The target was an HTH hxlR-type domain-containing protein from Desulfovibrio.

Target sequence: MSEPENVGYDITLPAVNIYEVPCPILRALEVIGGKWKLPLLWHLADGAVRFNALHREVRGITHMMLSKCLKELEGDGLLRRSECGGKVRHVEYALTERGRRLLPALRELYRWGEEQLSQDGGGRTGDAGQS

Starting minibinder sequence: SNAELERLFQQLGDDEEVLIMDLIHIILDAEELERRKSRMSKAAREAVKARILSRLAKLKEEAKNASPPMKRAIEITRRMIEGP

Co-folded model of the target and the binder:
């Protein structure tokens, strides 16, 4: 118990949370899980982005879902909201330092996802009769 | 409905995005009220509903010169909360 190296089920770490509750992977999913939060964080990697620009960049998200996800991410301290002045007022979102610490992990997840899309584009699914 | 609202929001320019965000916050609070309604007294439900409608009325005044799709989105929201 004194030396956890992995989260999950290998012999050196219990697969069941007999000694450690909660699981760090489950904690991460509580904060960043779901279809939209990781893509949103990814699109904020290069700087602040306006609400409508995020809507345009994250294909398929509705304005309602976008606002809900951004509010939750802000509440969890991963991004901040700022209102920008000038001729037309608008709202921008930027990663906090805490949010930026996720980017190395997101980059690796992105690379793994690219591999899966390449497999799917080849027509290989294991779905020999699924609808 | 949420599908009609999304179609209206997609017609709006970037200069109206704050109005969109404010309206969405009102909608989400109304949806939360509906979800919690059975666990609330009648007086509590009516008080929360009145505050939501007051926020919507203030938004409507702020949006008096907004585009027609924005005004329609506000009216759809009012009907969702108050009924026809």
């Amino acid at each position: 118990m004194s030396e956890p190296e992995n989260v999950g089920y290998d012999i050196t770490l219990p697969a069941v949370n007999i000694y450690e509750v909660p699981c760090p992977i489950l904690r991460a999913l509580e904060v960043i899980g779901g279809k939209w939060k990781l893509p949103l964080l990814w699109h904020l990697a290069d700087g602040a982005v306006r609400f409508n620009a995020l809507h345009r960049e994250v294909r398929g998200i509705t304005h309602m879902m976008l606002s809900k996800c951004l509010k939750e991410l802000e509440g969890d301290g991963l991004l901040r909201r700022s209102e920008c002045g000038g001729k037309v007022r608008h709202v921008e979102y930027a990663l906090t330092e805490r949010g930026r610490r996720l980017l190395p992990a997101l980059r690796e997840l992105y690379r793994w996802g690219e591999e899966q899309l390449s497999q799917d584009g080849g027509g290989r699914t294991g779905d020999a009769g699924q609808s | 409905s949420n599908a009609e609202l999304e179609r209206l929001f997609q017609q709006l320019g970037d200069d109206e995005e704050v109005l969109i965000m404010d309206l969405i916050h009102i909608i989400l609070d109304a949806e939360e009220l509906e979800r919690r309604k059975s666990r609330m007294s009648k007086a509590a439900r009516e008080a929360v509903k009145a505050r939501i409608l007051s926020r919507l009325a203030k938004l409507k005044e702020e949006a008096k010169n907004a585009s027609p799709p924005m005004k329609r989105a506000i009216e759809i929201t009012r009907r969702m909360i108050e009924g026809p």

All the structures and outcomes here were computed from models of the interface, and none was measured.

The first mutant was E6K+E17R. In the starting binder, E6 on helix 1 hydrogen-bonded to target H55 and H63 and lay against T62. E17 on helix 2 formed a salt bridge with target R50 and hydrogen bonds to the target backbone at N52 and V91. In this variant, predicted binding was far weaker than in the start, which remained the incumbent. The binder could not be placed reliably, so there were no new contacts to read. Reversing both charges near the target's arginines and histidines probably traded attraction for repulsion.

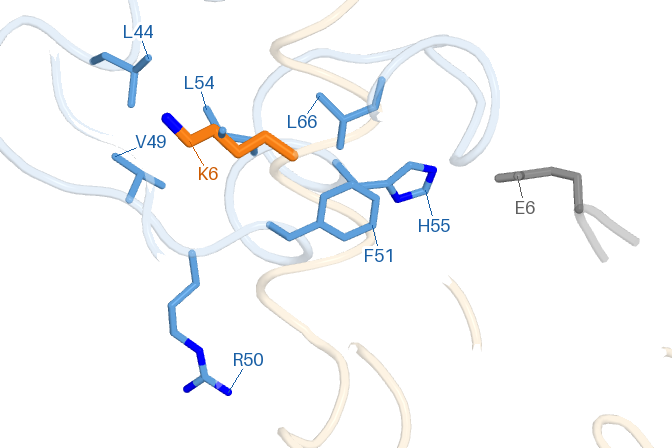
E6K overlaid on the earlier pose near target F51, L54 and H55, with the old side chain in gray, the new one in orange and target residues in blue. Here and below, any dashes link polar atoms that lie close in one sampled model; the discussion ignores those that don't recur across predictions.

E6S+D14G+L28A shortened E6 along with two helix 2 residues: D14, which hydrogen-bonded to target N52 and paired with target R56, and L28, which rested on target M64. After these swaps, the binder showed a large loss in predicted affinity. Again, no trustworthy bound arrangement emerged. Trimming polar and hydrophobic side chains together may have left too little to hold the helices on the target.

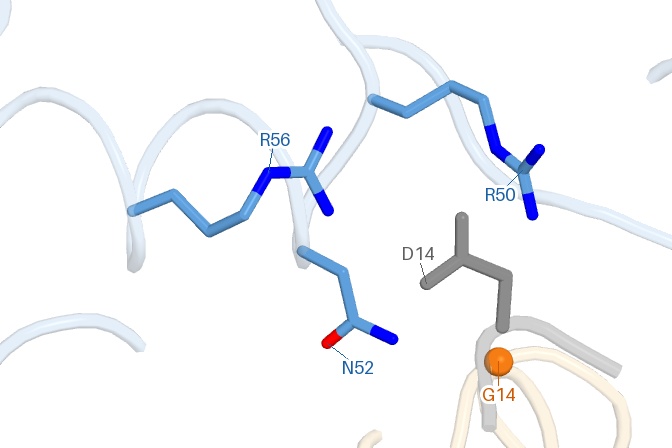
D14G beside target R50, N52 and R56.

E6D+F9G changed only helix 1, where E6 reached target H55 and H63 and F9 leaned on that same H63. The computed effect on target engagement was a sharp reduction. D6 kept its contacts with target T62 and H63 but no longer bonded to H55, and G9 hardly met H63. The shorter acid apparently lacked reach, while glycine removed the ring and may also have loosened the helix.

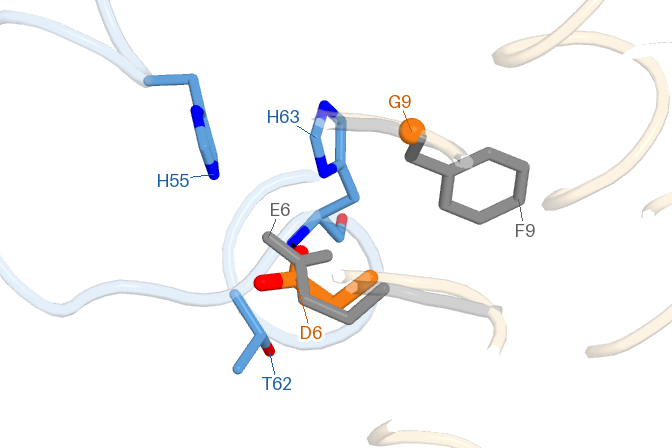
E6D+F9G with target H55, T62 and H63, the old binder overlaid on the new pose.

G13Y altered the binder loop between helices 1 and 2, where the glycine only grazed target N52. Once the binder took on this swap, its engagement was predicted to be impaired. The tyrosine made no more of target N52 than glycine had, although binder D29 picked up a salt bridge to target K71. These contacts did not explain the loss. One possibility is that the loop needed a backbone conformation that glycine adopts more easily.

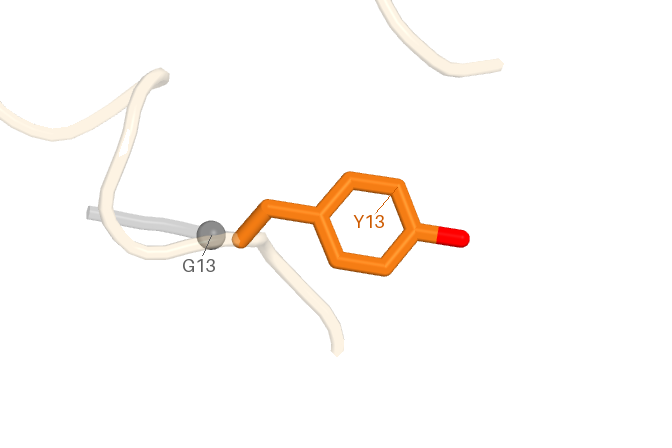
G13Y, with no target residue near enough to be drawn.

E17D+I20E shortened the acid that paired with target R50 and replaced I20, a helix 2 residue that brushed target F51, N52 and H63. With these swaps in the binder, modelled affinity fell. D17 hydrogen-bonded to target N52 but lost the salt bridge, and E20 hydrogen-bonded to target H63. Binder D14 also lost its bond to target N52, and binder M21 came off target Y93. The new polar contacts seemingly did not make up for the disturbance around them.

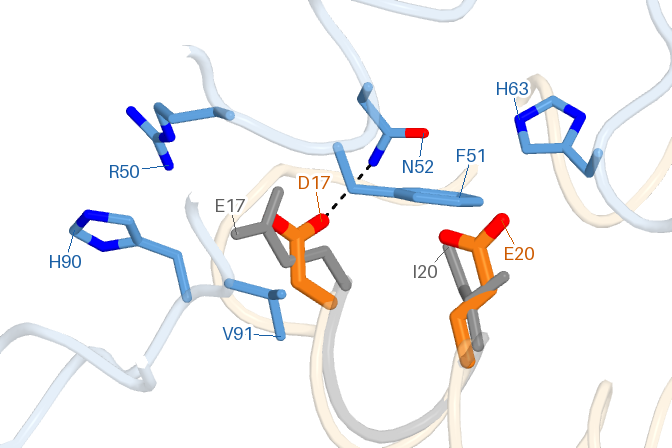
E17D+I20E among target R50, F51, N52 and H63, the old binder overlaid on the new pose.

F9W+D14Y enlarged the ring lying on target H63 and put an aromatic in place of the acid that held target N52 and R56. In this mutant, the computed association was much weaker than in the incumbent. W9 spread across target H63 and M64, while Y14 lay against target R50 and N52 and hydrogen-bonded to R56. I suspect that the extra packing was a poor substitute for the D14 salt bridge, though the tryptophan could have contributed too.

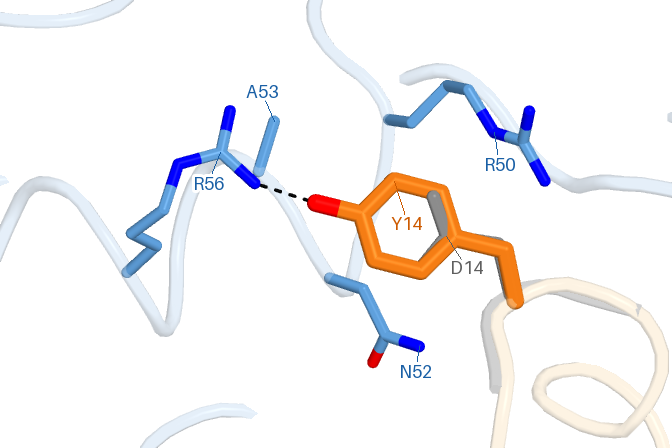
D14Y with target R50, N52, A53 and R56.

Q10N+D15E+I76V involved more peripheral positions. Q10 on helix 1 skimmed target H55 and H63, D15 on helix 2 skimmed target V88, and I76 on helix 4 had no lasting contact with the target. After these swaps, the binder showed a gain in predicted affinity and became the incumbent. N10 remained marginal, and neither E15 nor V76 held on to the target, but binder E17 now packed against target F51 and N52. A small change in seating may have helped, though the contacts gave no clear explanation and no single swap could be credited.

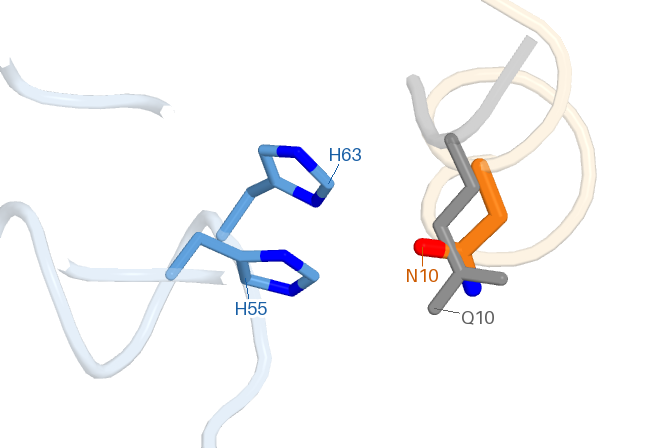
Q10N near target H55 and H63.

On that new background, E17A+I27K removed the glutamate that engaged target R50, F51 and N52, and replaced a helix 2 isoleucine resting on target M64. Predicted target engagement was comparable to that of the incumbent, which was kept. A17 still touched target F51, and K27 still lay on M64, presumably through its hydrocarbon stem. Binder D14 switched its salt bridge from target R56 to R50, and binder H25 gained contacts with target S67 and K71. Those adjustments may have covered for the missing glutamate.

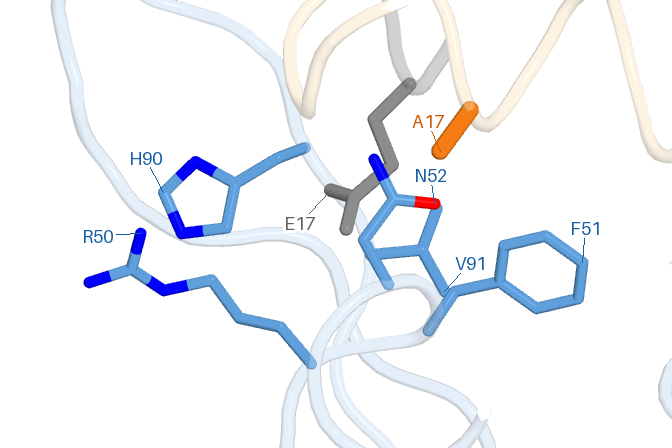
E17A with target R50, F51, N52, H90 and V91.

M21E put an acid on helix 2 where methionine had nestled against target F51, V91 and Y93. When the binder took on this swap, its expected engagement was enhanced, and E21 was carried forward. The glutamate still packed against target F51 and Y93, and it added a salt bridge to R81 and a hydrogen bond to Y93. The site had looked hydrophobic from the methionine's contacts, but it had polar partners within reach. Glutamate probably suited both features, with its methylenes against the rings and its carboxylate meeting the arginine.

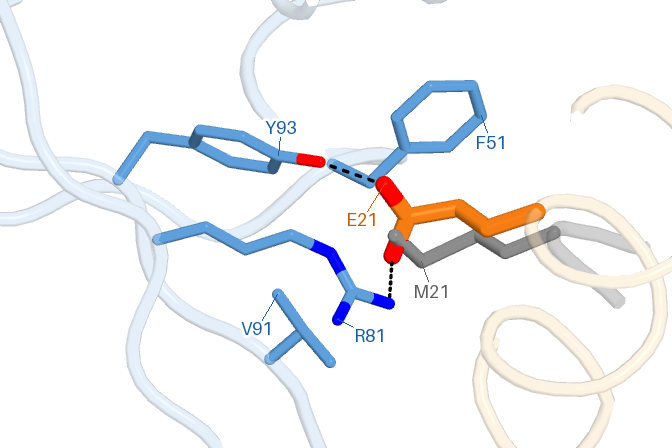
M21E among target F51, R81, V91 and Y93.

E17S+E21W replaced the glutamates paired with target R50 and R81. Putting these swaps into the binder made predicted affinity fall steeply, and the model gave no dependable placement. Since a small residue at binder position 17 had been tolerated in E17A+I27K, the tryptophan was the likelier culprit. It could not form the salt bridge to target R81 and may have been too bulky for the site.

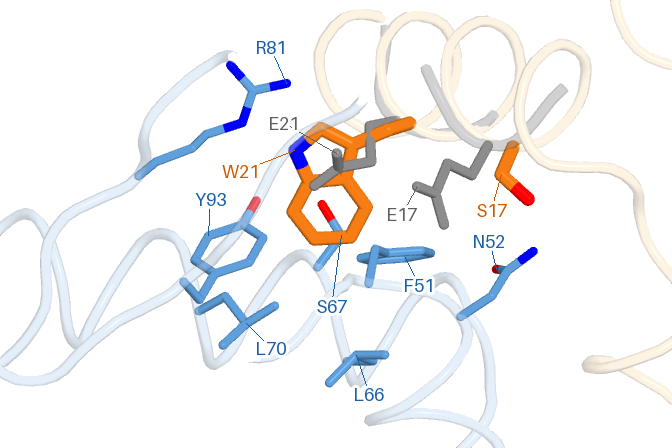
E17S+E21W overlaid on the earlier pose, near target F51, N52, R81 and Y93.

V18S+E21I changed a helix 2 valine that sat against target R89 and H90, together with the glutamate bonded to target R81 and Y93. In this variant, modelled binding was weaker than in the incumbent. S18 hydrogen-bonded to target R89 but left H90. I21 packed against target F51 and V91, with no means of making the glutamate's polar bonds. That fitted the lesson of M21E, that hydrophobic packing alone seemed to underuse this site, although V18S may have shared the cost.

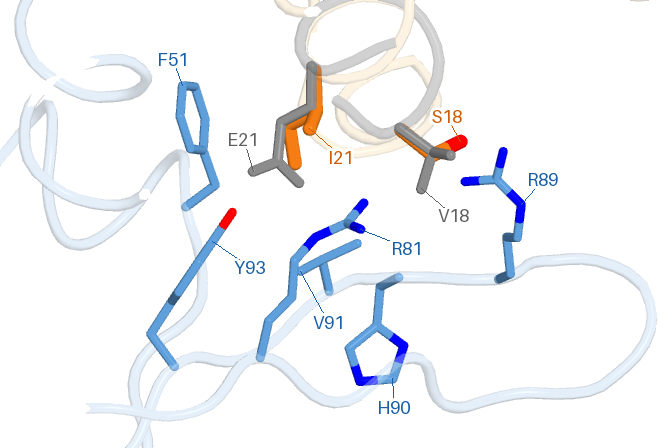
V18S+E21I with target F51, R81, R89, H90, V91 and Y93.

D14T changed only the aspartate that hydrogen-bonded to target N52 and paired with target R56. After this swap, the binder showed a loss in computed affinity. T14 made just glancing contact with target R50 and N52. As a lone swap, it gave the cleanest evidence that D14 mattered, most likely because a neutral hydroxyl could not replace a carboxylate between the target's arginines.

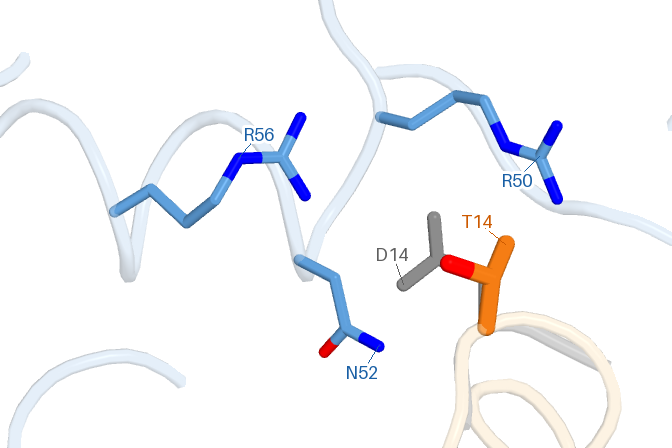
D14T beside target R50, N52 and R56.

F9N+E17K+D29T replaced the ring on target H63, the acid paired with target R50, and D29 on helix 2, which in the incumbent paired with target K71. The predicted effect on engagement was a severe reduction. No reliable complex came out, so any explanation was tentative. A lysine facing target R50 would be expected to repel it, and the other swaps probably removed support elsewhere.

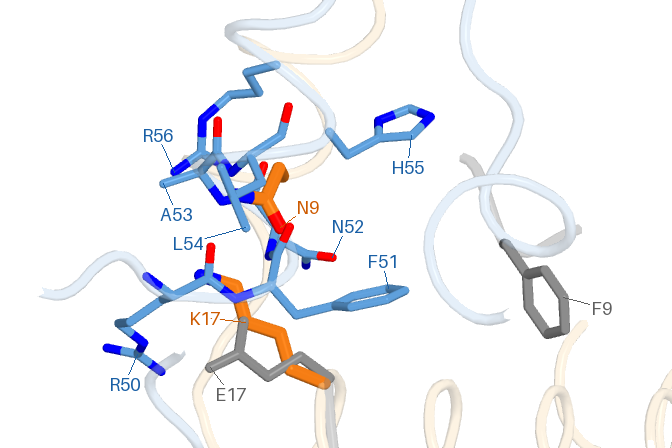
F9N+E17K overlaid on the earlier pose, near target R50, F51, N52, H55 and R56.

D14E+L28E+D29I lengthened the acid that held target N52 and R56, charged a leucine then lying on target K68, and removed the partner of target K71. With the binder carrying all three, engagement was predicted to be badly impaired. E14 kept the bridge to target R56 but lost the bond to N52. E28 took over the pairing with target K71, while I29 found no steady partner. Keeping the charges paired was apparently not enough, perhaps because the aspartate's geometry or the leucine's packing also mattered.

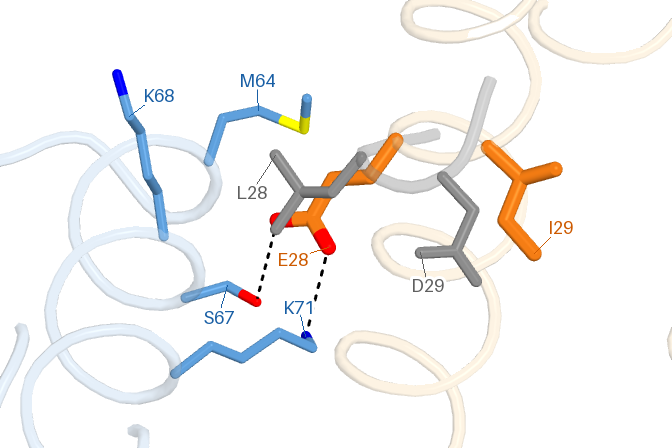
L28E+D29I with target M64, S67, K68 and K71.

D14R+E31V reversed the charge facing target R56 and replaced a helix 2 glutamate that only brushed target M64. When these went into the binder, expected affinity dropped a long way. R14 ended up close to target R50, positive against positive, and V31 made no consistent contact. Given how little E31 had touched, repulsion in place of a salt bridge at binder position 14 was the more plausible cause.

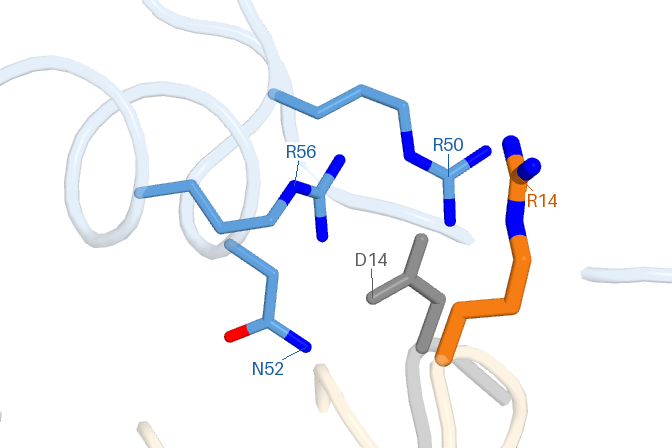
D14R near target R50, N52 and R56.

E6R+F9Y returned to the helix 1 pair that gripped target H63, with E6 also bonding to target H55. In this mutant, predicted binding was far weaker than in the incumbent. Y9 rested on target H63 much as phenylalanine had, whereas R6 only lay against target T62 and made none of the old hydrogen bonds. That pointed toward the arginine, whose side chain donates hydrogen bonds where glutamate accepts them.

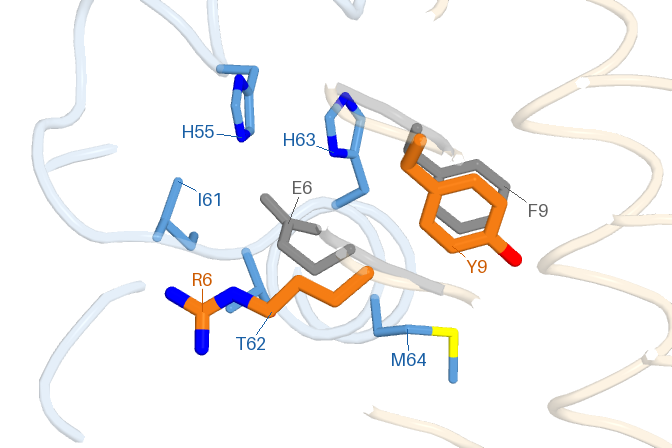
E6R+F9Y with target H55, T62, H63 and M64.

I24L+V76I reshaped a helix 2 residue packed against target H63, M64 and S67, and restored isoleucine at binder position 76, which had no steady target contact. After these swaps, the binder gained predicted affinity and took over as incumbent. L24 kept the old contacts and also reached target F51. The backbone of binder G13 now hydrogen-bonded to target N52, and binder E17 added contacts with target F51 and N52. Leucine branches farther from the backbone and may simply have fitted better. I76 stayed off the interface, though an indirect contribution could not be excluded.

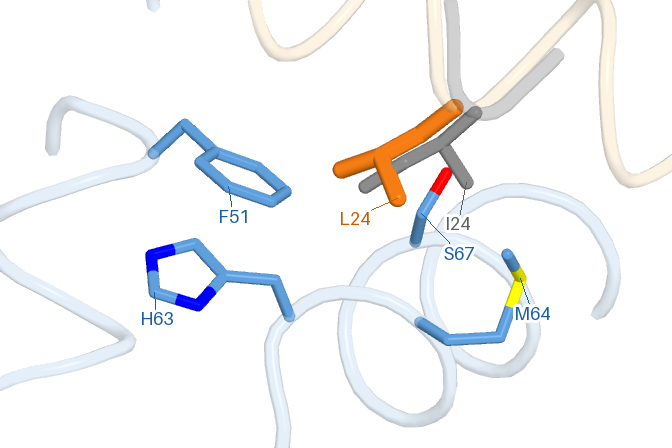
I24L among target F51, H63, M64 and S67.

E6K+F9L+L28Y changed both helix 1 residues on target H63, plus the leucine that now lay across target M64, S67 and K68. Computed engagement was greatly reduced relative to the incumbent. K6 retained only packing against target T62, L9 still touched H63, and Y28 shifted to K68 and K71. The bond from binder G13 to target N52 and the bridge from binder D29 to target K71 both disappeared. Losing the E6 hydrogen bonds probably hurt, and the tyrosine may have got in the way of D29.

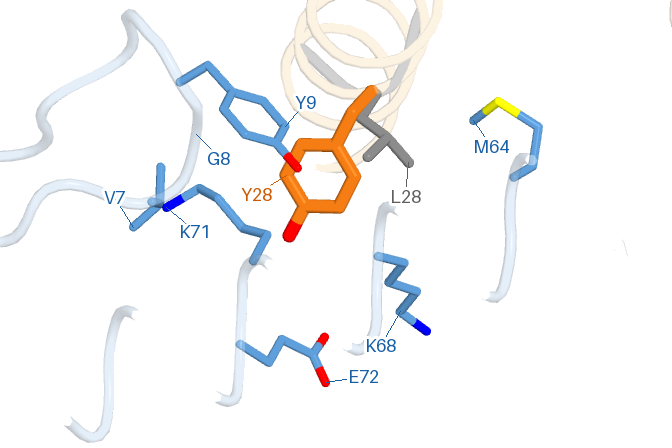
L28Y near target M64, K68, K71 and E72, the old binder overlaid on the new pose.

N10D added a negative charge where the binder's asparagine only skimmed target H55 and H63. With this swap in the binder, predicted affinity held about level, and the incumbent stayed. D10 was just as loosely associated with those histidines, which suggested that an extra acid brought little without a well-placed partner.

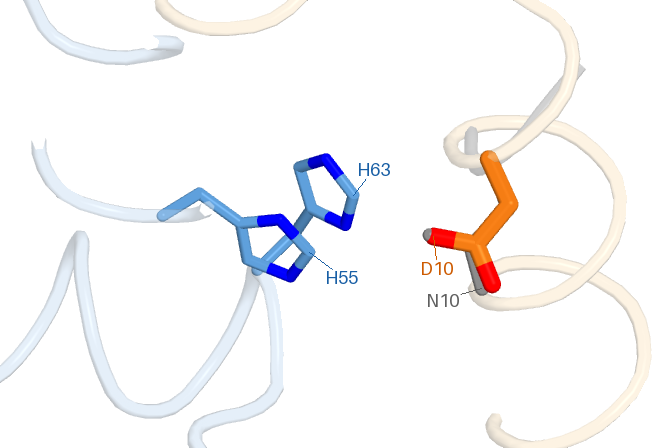
N10D near target H55 and H63.

The best design overall carried Q10N+D15E+M21E+I24L, with position 76 back at its starting isoleucine. It was predicted to bind far better than the start, and its interface was modelled with confidence.

Final sequence: SNAELERLFNQLGDEEEVLIEDLLHIILDAEELERRKSRMSKAAREAVKARILSRLAKLKEEAKNASPPMKRAIEITRRMIEGP

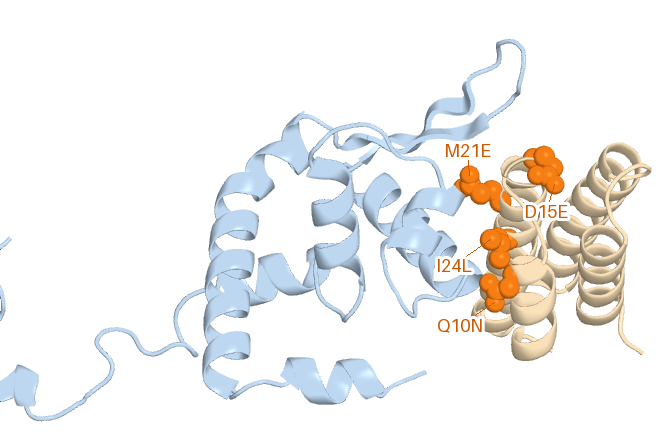
The whole final complex, with the target in pale blue, the binder in pale orange and side chains that differ from the start as orange spheres.

Taken together, the predictions favored a binder with well-placed acids around a compact hydrophobic patch. On helix 1, that meant glutamate at position 6 for target H55 and H63, with phenylalanine at 9 against H63, although neither was ever changed alone. On helix 2, it meant aspartate at 14 for target N52 and R56, and glutamate at 21 for target R81 and Y93, both supported by single swaps. Binder E17, D22 and D29 paired with target R50, R89 and K71 respectively, though E17 was dispensable in one combination and D22 was never varied. For packing, the models favored leucine at binder position 24 against target F51, H63, M64 and S67, supported by binder I27 and L28 around target M64 and binder V18 on target R89 and H90.

The clearest thing to avoid was positive charge at binder positions 6, 14 or 17, since every mutant carrying it was predicted to bind far worse. The models also disfavored tyrosine in place of the loop glycine at 13, and combinations that put large aromatics at 14, 21 or 28. Even exchanges between aspartate and glutamate at 6, 14 and 17 appeared only in losing combinations, so the target seemed to ask for the proper side-chain length as well as a negative charge.